# NrdH-redoxin minibinder: mutation notes

The binder covers a face of NrdH-redoxin, from Leucobacter, that is built mostly of loops around the active site. Tryptophan, tyrosine and aliphatic side chains make much of this face nonpolar, exposed backbone runs through it, and acidic residues sit around its edge. NrdH-redoxins are small proteins that supply electrons to ribonucleotide reductase.

No binding measurements support anything on this page: the structures and the outcomes are all computed predictions.

Target sequence: MHVDEGEAREPGTPAAELADYLPRPGSVTVFSAAWCGYCTALKAGLARAGTEVREVMIEEDPAAERIAIAANGGDWLIPTVVFSDGSIRVNPGVRGVSERLQQIDDGV

Starting binder, a minibinder of 85 residues: SEEESDEEDEEIWRRIKRIMREVIKEVLKEEGLDPDEKAERIYRRLLFEHPIMLRYIFQKLKEDDNEEKVRRIIRMQVKQILRQL

This is the structural model for those sequences.
Amino acid sequence: MHVDEGEAREPGTPAAELADYLPRPGSVTVFSAAWCGYCTALKAGLARAGTEVREVMIEEDPAAERIAIAANGGDWLIPTVVFSDGSIRVNPGVRGVSERLQQIDDGV
Amino acid sequence: SEEESDEEDEEIWRRIKRIMREVIKEVLKEEGLDPDEKAERIYRRLLFEHPIMLRYIFQKLKEDDNEEKVRRIIRMQVKQILRQL
């Protein structure tokens, strides 16, 4: 029988945990699952666009799950895409990813 | 045998469809929504718009008999569909 706080990897805030998932500029981290057709389509489209993707299997990653829930107002939705500046987009599609990457690149 | 495997597969699909209807009702009730209005739309979307999920959960029942994981996956997909309605 364990106290609940001893099982957490971090203080439990999604903002603090997000740092572990930040990609390099020009690439993205995608919270995904094997059963997710939208995730499969996004990965394929990003590969064709030449965008590097770090895929995180959210069912195996409690911190990623907490981040996705917080970004989505309390629901676990995928694909969730994390950008280098810490911004997050839920199910943005290839165009949405490309546009956000360009926005970030322009602001540097 | 092939006949035994076919019957097992049919039972697994019937089980999946039953679970889908149960989970849809549970989610709609939690959201304070009338299941009579939306349940069939969500069910049809699960069956016809999410083949990768269907294959994955079929394998999880067949290989691992892991109904808890199957319910969790269906639940998340139902919630995603509901936000699109």

In the starting model, two binder helices and a loop met the target. H50, in the loop, sat against target Y38. On helix 3, I52 touched W35, G37 and T40 of the target, M53 shared a backbone-to-backbone H-bond with W35, and Y56 covered A34 and W35. On helix 4, I73 and M76 lay against W35, with M76 also reaching W76. K79 formed a salt bridge with D75, Q80 and R83 both contacted L77, and Q80 added an H-bond to the backbone of I78.

Each trial below was compared with the template, meaning the best design up to that point.

## Trial 1: I73→Y

The mutation I73→Y changed a helix 4 residue facing the target. It was expected to hurt binding. I73 had rested against target W35, but the tyrosine model gave no pose reliable enough to read contacts from. The larger, more polar side chain may have fitted poorly beside the tryptophan. The template kept I73.

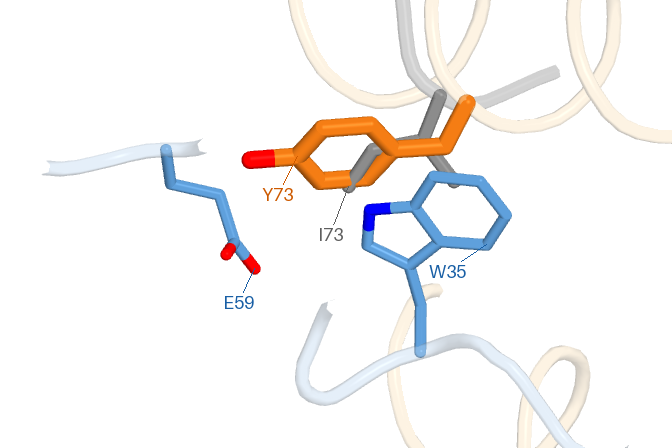
Close-up of I73→Y, with the old side chain in gray, the new one in orange and target residues W35 and E59 in blue. The close-ups each come from a single predicted structure, whose polar contacts are dashed; the text counts only contacts that most of the models share.

## Trial 2: Y56→V

On helix 3, Y56→V replaced an aromatic side chain with a small aliphatic one. The variant was a poorer predicted binder. Y56 had covered both A34 and W35 of the target, whereas V56 reached only W35, and nearby I52 lost its contact with G37. The smaller side chain probably left part of the surface uncovered. Y56 stayed in the template.

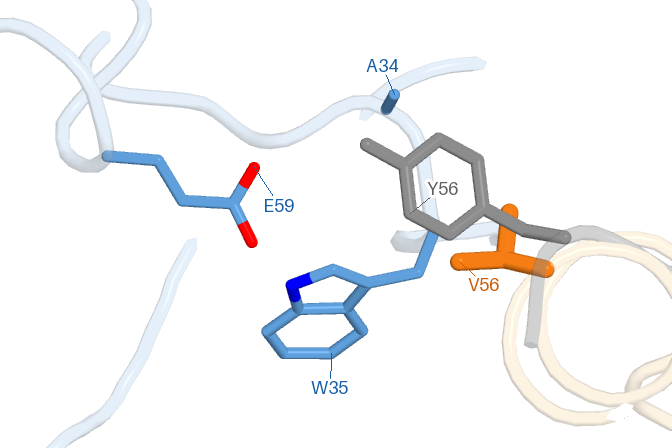
Close-up of Y56→V with target residues A34, W35 and E59.

## Trial 3: Q77→E

Q77→E put a negative charge on helix 4, at a position that had only grazed target W35. Predicted affinity decreased, even though E77 made a fuller contact with that tryptophan. Elsewhere, I52 lost G37 and the backbone H-bond between M53 and W35 disappeared. Losing that H-bond may have outweighed the new contact. Q77 was retained.

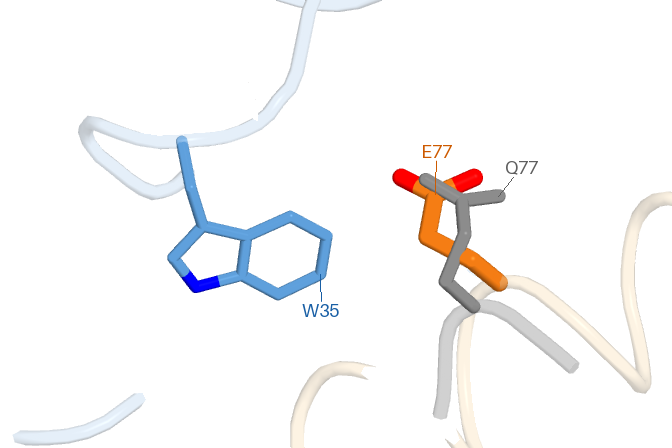
Close-up of Q77→E with target residue W35.

## Trial 4: Q80→M

Q80→M exchanged a polar helix 4 side chain for a nonpolar one of similar length. The variant was expected to be a far stronger binder, and it became the new template. Q80 had touched L77 and made an H-bond to the backbone of I78. M80 gave up that bond but lay against Y38, L77, V90 and N91 of the target.

R72 also gained a salt bridge with E65, and R83 a contact with V90, while I52 lost G37 and T40 and Y56 lost A34. The likely reason for the large gain is that a flexible, nonpolar side chain suits this mostly nonpolar pocket better than an amide.

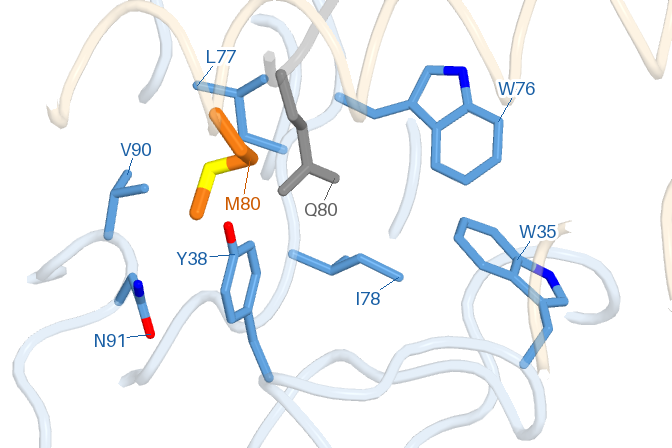
Close-up of Q80→M with target residues W35, Y38, W76, L77, I78, V90 and N91.

## Trial 5: R44→D/K69→L/M80→Q

This triple mutation changed R44 on helix 2 and K69 on helix 4, and returned position 80 to glutamine. Together the changes were expected to hurt binding badly. Q80 kept only L77 of the four target residues that M80 had touched, and L69 could not form the salt bridge K69 had made with E59. R83 also lost V90. Position 44 had no steady target contact before or after.

Lost nonpolar contact and a lost charge pair both fit the result, but the trial does not separate them. The template was unchanged.

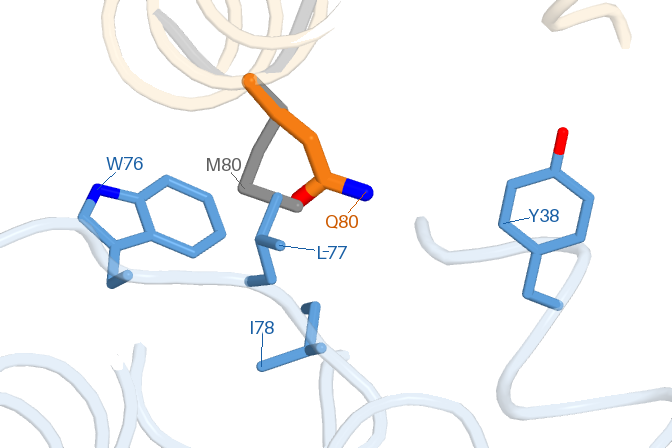
Close-up of M80→Q, with the old binder laid onto the new pose and target residues Y38, W76, L77 and I78.

## Trial 6: Q77→R/M80→A/Q84→M

Three helix 4 residues changed at once in Q77→R/M80→A/Q84→M. The result was a much poorer predicted binder, without a pose dependable enough to show new contacts. In the template, M80 spanned Y38, L77, V90 and N91, Q84 touched Y38 and formed an H-bond with it, and Q77 only brushed W35 and Y38. Alanine is too short to replace methionine's reach, which may be part of the reason, though the three effects cannot be told apart. None of the changes was kept.

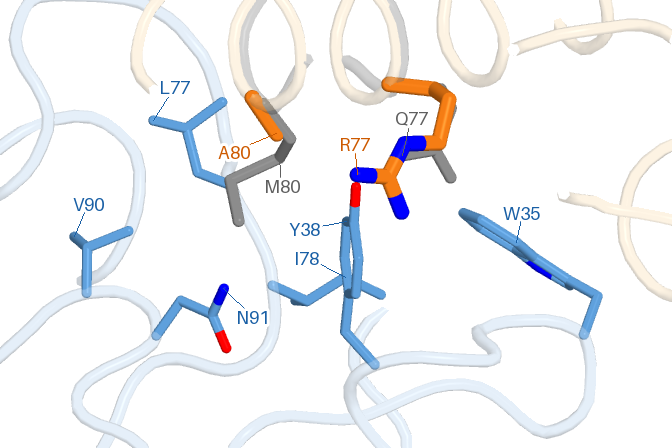
Close-up of M80→A and Q77→R, with the variant laid onto the earlier design's pose and target residues W35, Y38, L77, I78, V90 and N91.

## Trial 7: H50→Q

In the binder's loop, H50→Q replaced an aromatic ring with an amide. Predicted affinity decreased. Q50 stayed against target Y38 and even gained an H-bond to it, while I52 regained G37 and T40 and Y56 regained A34. Against that, M53 lost W35, and M76 lost L77 and I78. The reduced nonpolar contact from the two methionines may explain the drop, but the balance is unclear. H50 remained.

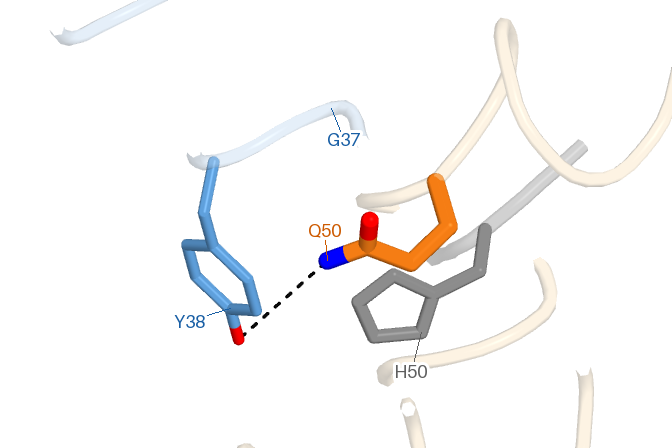
Close-up of H50→Q with target residues G37 and Y38.

## Trial 8: Q77→D

Q77→D placed a short acidic side chain on helix 4. It, too, was expected to be a weaker binder. The residue itself grazed W35 and Y38 of the target just as glutamine had. The differences lay nearby: I52 gained T40, while M53 lost W35, K79 lost its packing against D75, and R83 lost V90. These scattered losses are the only visible clue, and they do not firmly explain the outcome. Q77 stayed.

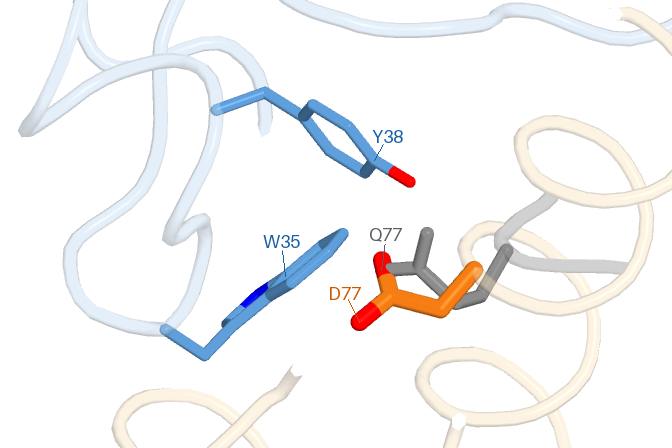
Close-up of Q77→D with target residues W35 and Y38.

## Trial 9: R72→F/R75→K/R83→I

All three helix 4 arginines that touched the target changed in R72→F/R75→K/R83→I. The combination was a poorer predicted binder. F72 still lay against W76 but lost the salt bridge to E65. K75 no longer paired with D75 despite keeping its positive charge, and I83 held L77 but not V90.

M53 and M76 also lost contacts, while I52 and Y56 gained T40 and A34. The loss of two charge pairs at the acidic edge is a plausible cause, shared among mutations that were not tested singly. The template kept all three arginines.

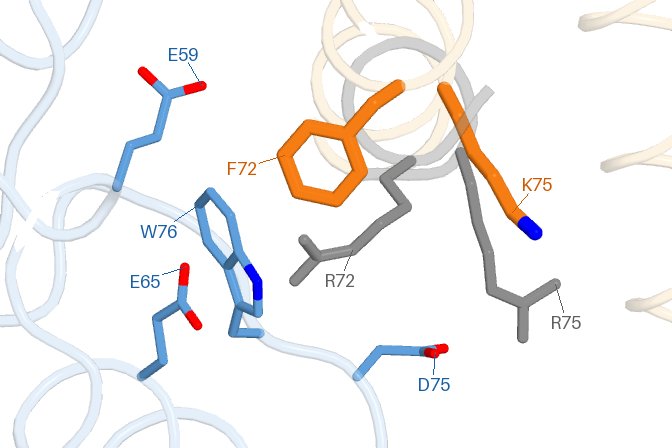
Close-up of R72→F and R75→K with target residues E59, E65, D75 and W76.

## Trial 10: R45→Q/R72→E/Q84→R

R45→Q on helix 2 was combined with R72→E and Q84→R on helix 4. Predicted affinity decreased sharply. R72 had paired with target E65 and rested against W76, whereas E72 only skimmed W76. R84 kept its contact with Y38 but lost the H-bond, and position 45 lost a marginal touch on Y38. An acidic side chain facing acidic E65 probably contributed, though the other two changes may have as well. The template did not change.

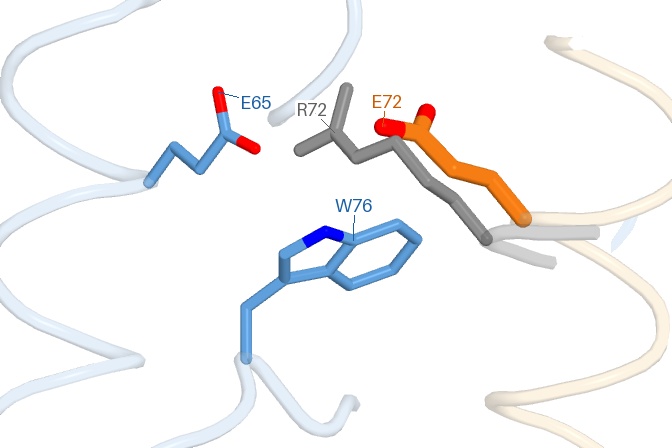
Close-up of R72→E with target residues E65 and W76.

## Trial 11: R45→I/Q77→H/K79→N

This trial joined R45→I on helix 2 to Q77→H and K79→N on helix 4. Predicted affinity was essentially unchanged. H77 made fuller contact with target W35 and Y38 than Q77 had, but N79 gave up the salt bridge of K79 with D75. R75 lost its own salt bridge to D75, and Q84 its H-bond to Y38. Better aromatic contact may have offset the lost polar ones. With no gain predicted, the template stood.

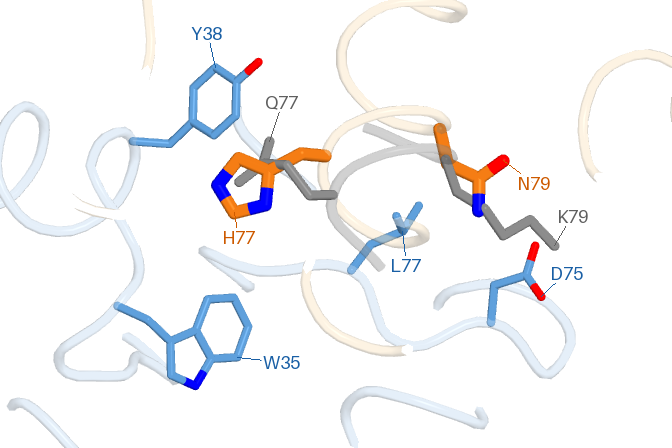
Close-up of Q77→H and K79→N with target residues W35, Y38, D75 and L77.

## Trial 12: E31→K/K38→Y/K79→I

E31→K on helix 1, K38→Y on helix 2 and K79→I on helix 4 were made together. The variant was a better predicted binder, and all three mutations entered the template. Binder positions 31 and 38 had no steady target contact before or after.

At position 79, the lysine's salt bridge with D75 was lost, but I79 still touched D75 and added L77. I73 gained W76, and Q77 gained an H-bond to target Y38. Isoleucine's nonpolar contact with L77 is a reasonable explanation, but the trial does not isolate it.

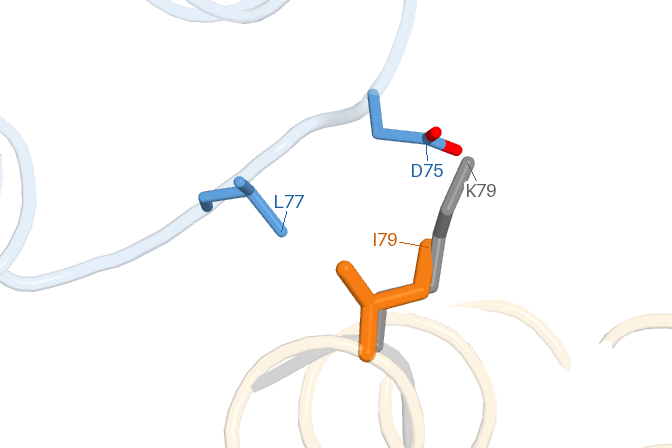
Close-up of K79→I with target residues D75 and L77.

## Trial 13: M76→H/Q77→D

Two neighboring helix 4 residues changed in M76→H/Q77→D. The pair was expected to help, and both mutations were carried forward. H76 kept all four target contacts of M76, with W35, W76, L77 and I78, and added an H-bond to the backbone of I78. D77 lost the H-bond of Q77 to Y38 and merely skimmed W35 and Y38.

I52 regained G37 and T40, and Y56 regained A34, while M53 lost W35 and R72 lost its salt bridge with E65. Histidine can combine ring contact with hydrogen bonding, which may account for the gain, although its share was not separated from that of D77.

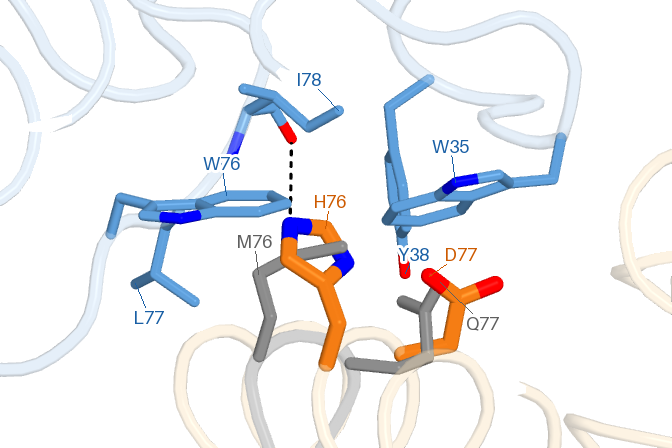
Close-up of M76→H and Q77→D with target residues W35, Y38, W76, L77 and I78.

## Trial 14: H50→Q

H50→Q was tried in the loop of the updated template. This time it made no real difference to predicted affinity. Q50 again touched target Y38 and formed an H-bond with it, and no other contact shifted. The new polar bond may simply have balanced the loss of the histidine ring. H50 was kept.

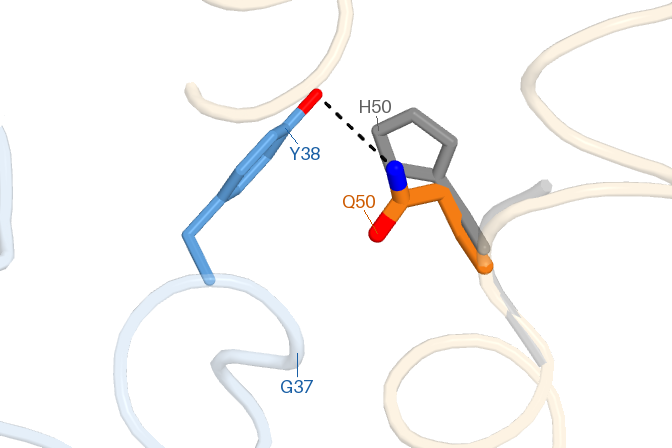
Close-up of H50→Q on the updated template with target residues G37 and Y38.

## Trial 15: Y56→K/R83→H

Y56→K on helix 3 was paired with R83→H on helix 4. The double mutant was expected to be a far weaker binder. K56 still touched A34 and W35 of the target, but H83 only skimmed N72 and L77, where R83 had rested firmly against L77. K31 gained a salt bridge with D75. A positive charge in place of an aromatic ring beside A34 and W35 may have been costly, and the weaker contact at 83 may have added to it. Neither change was kept.

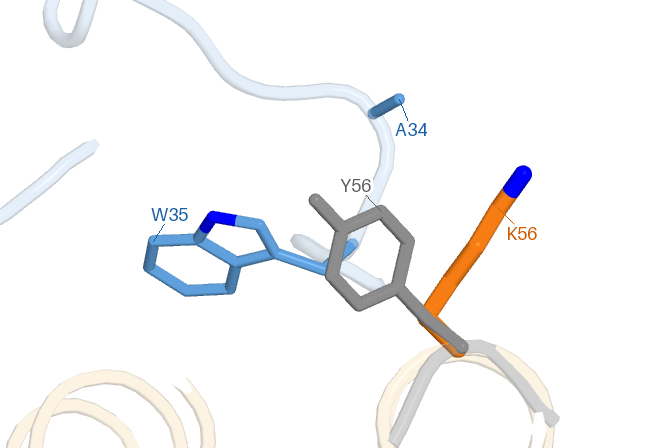
Close-up of Y56→K with target residues A34 and W35.

## Trial 16: H50→Q/V78→T

H50→Q was combined with V78→T on helix 4. Predicted affinity stayed about level with the template. Q50 touched target Y38 and made an H-bond to it, while position 78 had no steady target contact with either residue. A change away from the interface would be expected to matter little to direct contact. The template remained as it was.

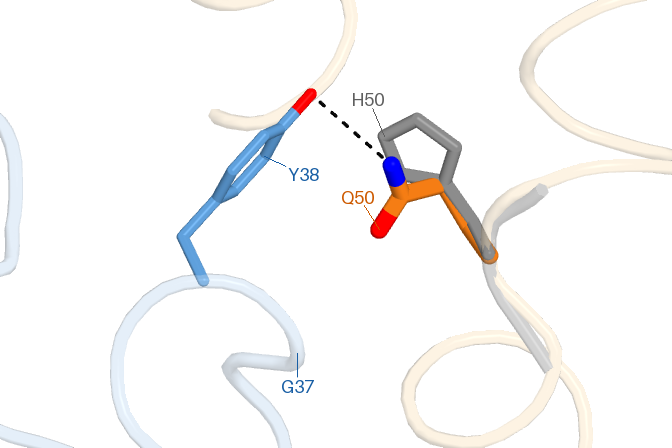
Close-up of H50→Q, from the variant that also carried V78→T, with target residues G37 and Y38.

## Trial 17: I19→L/H76→F/M80→Q

I19→L on helix 1 accompanied H76→F and M80→Q on helix 4. Predicted affinity fell steeply, and the model offered no trustworthy pose. At stake were H76's contacts with W35, W76, L77 and I78, its H-bond to the backbone of I78, and M80's contacts with Y38, L77 and N91. Phenylalanine cannot make that side-chain H-bond, and glutamine is a polar substitute for methionine. Either could have contributed, so the blame cannot be divided. All three mutations were dropped.

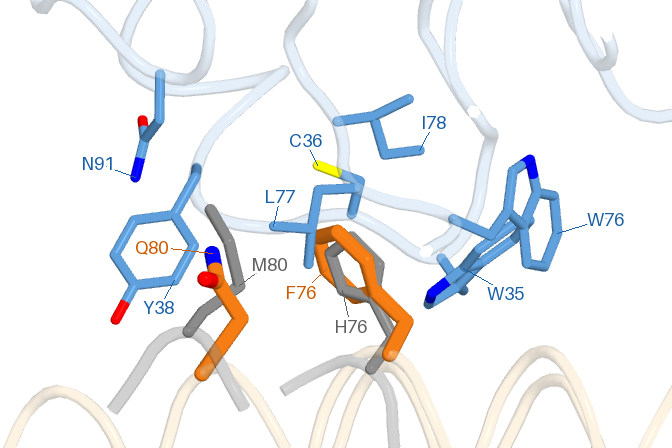
Close-up of H76→F and M80→Q with target residues W35, C36, Y38, W76, L77, I78 and N91.

## Trial 18: Y56→R

Y56→R put a long, positively charged side chain on helix 3. On its own, it was expected to hurt. R56 kept contact with target A34 and W35, and several contacts appeared elsewhere: K31 paired with D75, I79 touched D75, and R83 formed an H-bond with N72. Since the contacts look no poorer, the cost may lie in setting a charge, rather than an aromatic ring, against this part of the surface. Y56 stayed.

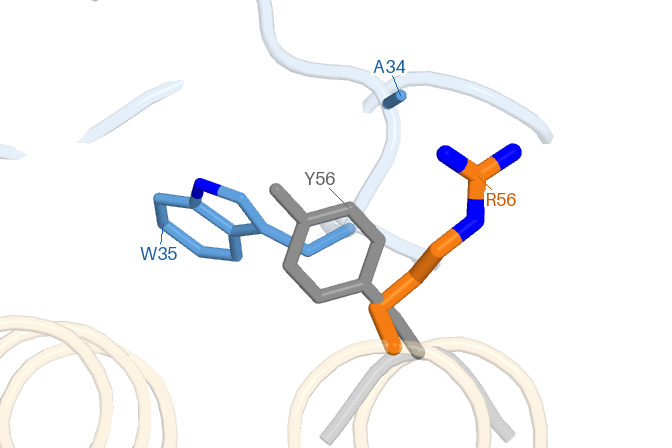
Close-up of Y56→R with target residues A34 and W35.

## Trial 19: Y56→F/H76→I

Y56→F on helix 3 was joined with H76→I on helix 4. The pair made a much poorer predicted binder. F56 held W35 but lost A34. I76 kept W35, W76 and L77 but lost both its contact with I78 and the H-bond to that residue's backbone. K31 and I79 each gained a contact with D75. Both mutations removed polar groups, which may have mattered, but their effects were not separated. The template kept Y56 and H76.

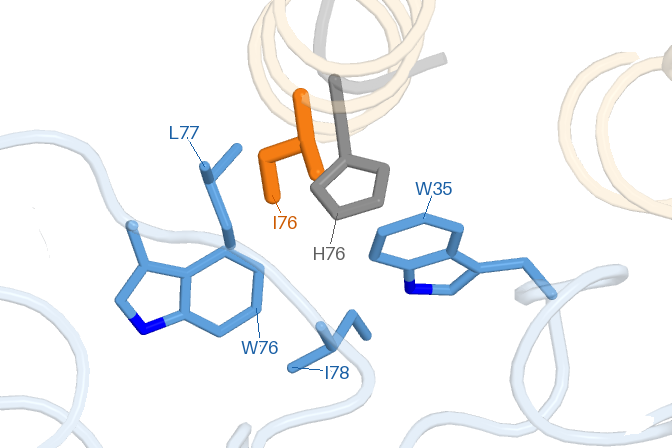
Close-up of H76→I with target residues W35, W76, L77 and I78.

## Final design

The best design combined E31→K, K38→Y, M76→H, Q77→D, K79→I and Q80→M, and was a far stronger predicted binder than the starting one.

Final binder sequence: SEEESDEEDEEIWRRIKRIMREVIKEVLKEKGLDPDEYAERIYRRLLFEHPIMLRYIFQKLKEDDNEEKVRRIIRHDVIMILRQL

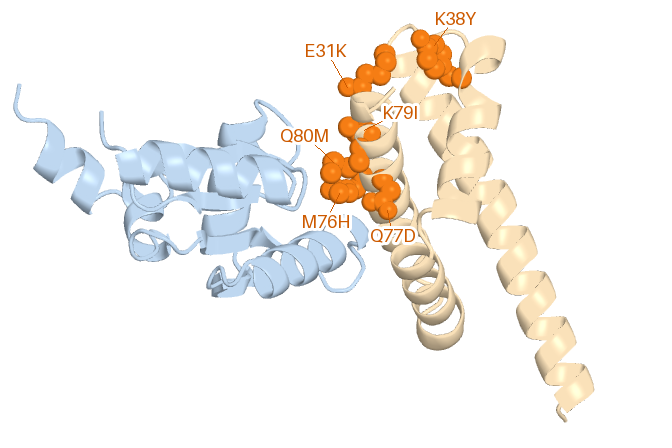
The whole final complex, with the target in pale blue, the binder in pale orange and the side chains that differ from the start as orange spheres.

## What this target wants from a binder

The predictions favor a nonpolar helix 4 face with a few well-placed polar groups. Position 80 gives the clearest lesson: methionine, tested alone, brought a large predicted gain by lying against Y38 and L77 of the target. Variants with glutamine or alanine there fared much worse, though always alongside other changes. Position 73 favors isoleucine over tyrosine beside W35.

Position 76 appears to want a side chain that both covers W35, W76 and L77 and bonds to the backbone of I78. Histidine does both in the model, while phenylalanine and isoleucine appeared only in combinations that did badly. Isoleucine at 79, against L77, looks favorable but was never isolated.

On helix 3, position 56 favors tyrosine against A34 and W35. Valine and arginine were each predicted to be worse alone, and lysine and phenylalanine came in poor combinations. I52, never mutated, supports this region through W35, G37 and T40.

At the edge, positive charges suit the acidic residues: K69 pairs with E59 and R75 with D75 in the final model. Acidic residues near that edge are best avoided, as the poor combination containing R72→E suggests. The salt bridge from R72 to E65 does not seem essential, since the final design lacks it. R83 is best left against L77, although its replacements were tested only in company.

Two positions depend on context. Aspartate at 77 was predicted to hurt alone on an earlier template, yet belonged to a favorable pair later. Glutamine at 50 went from harmful to neutral as the template changed, so either residue seems tolerable there now.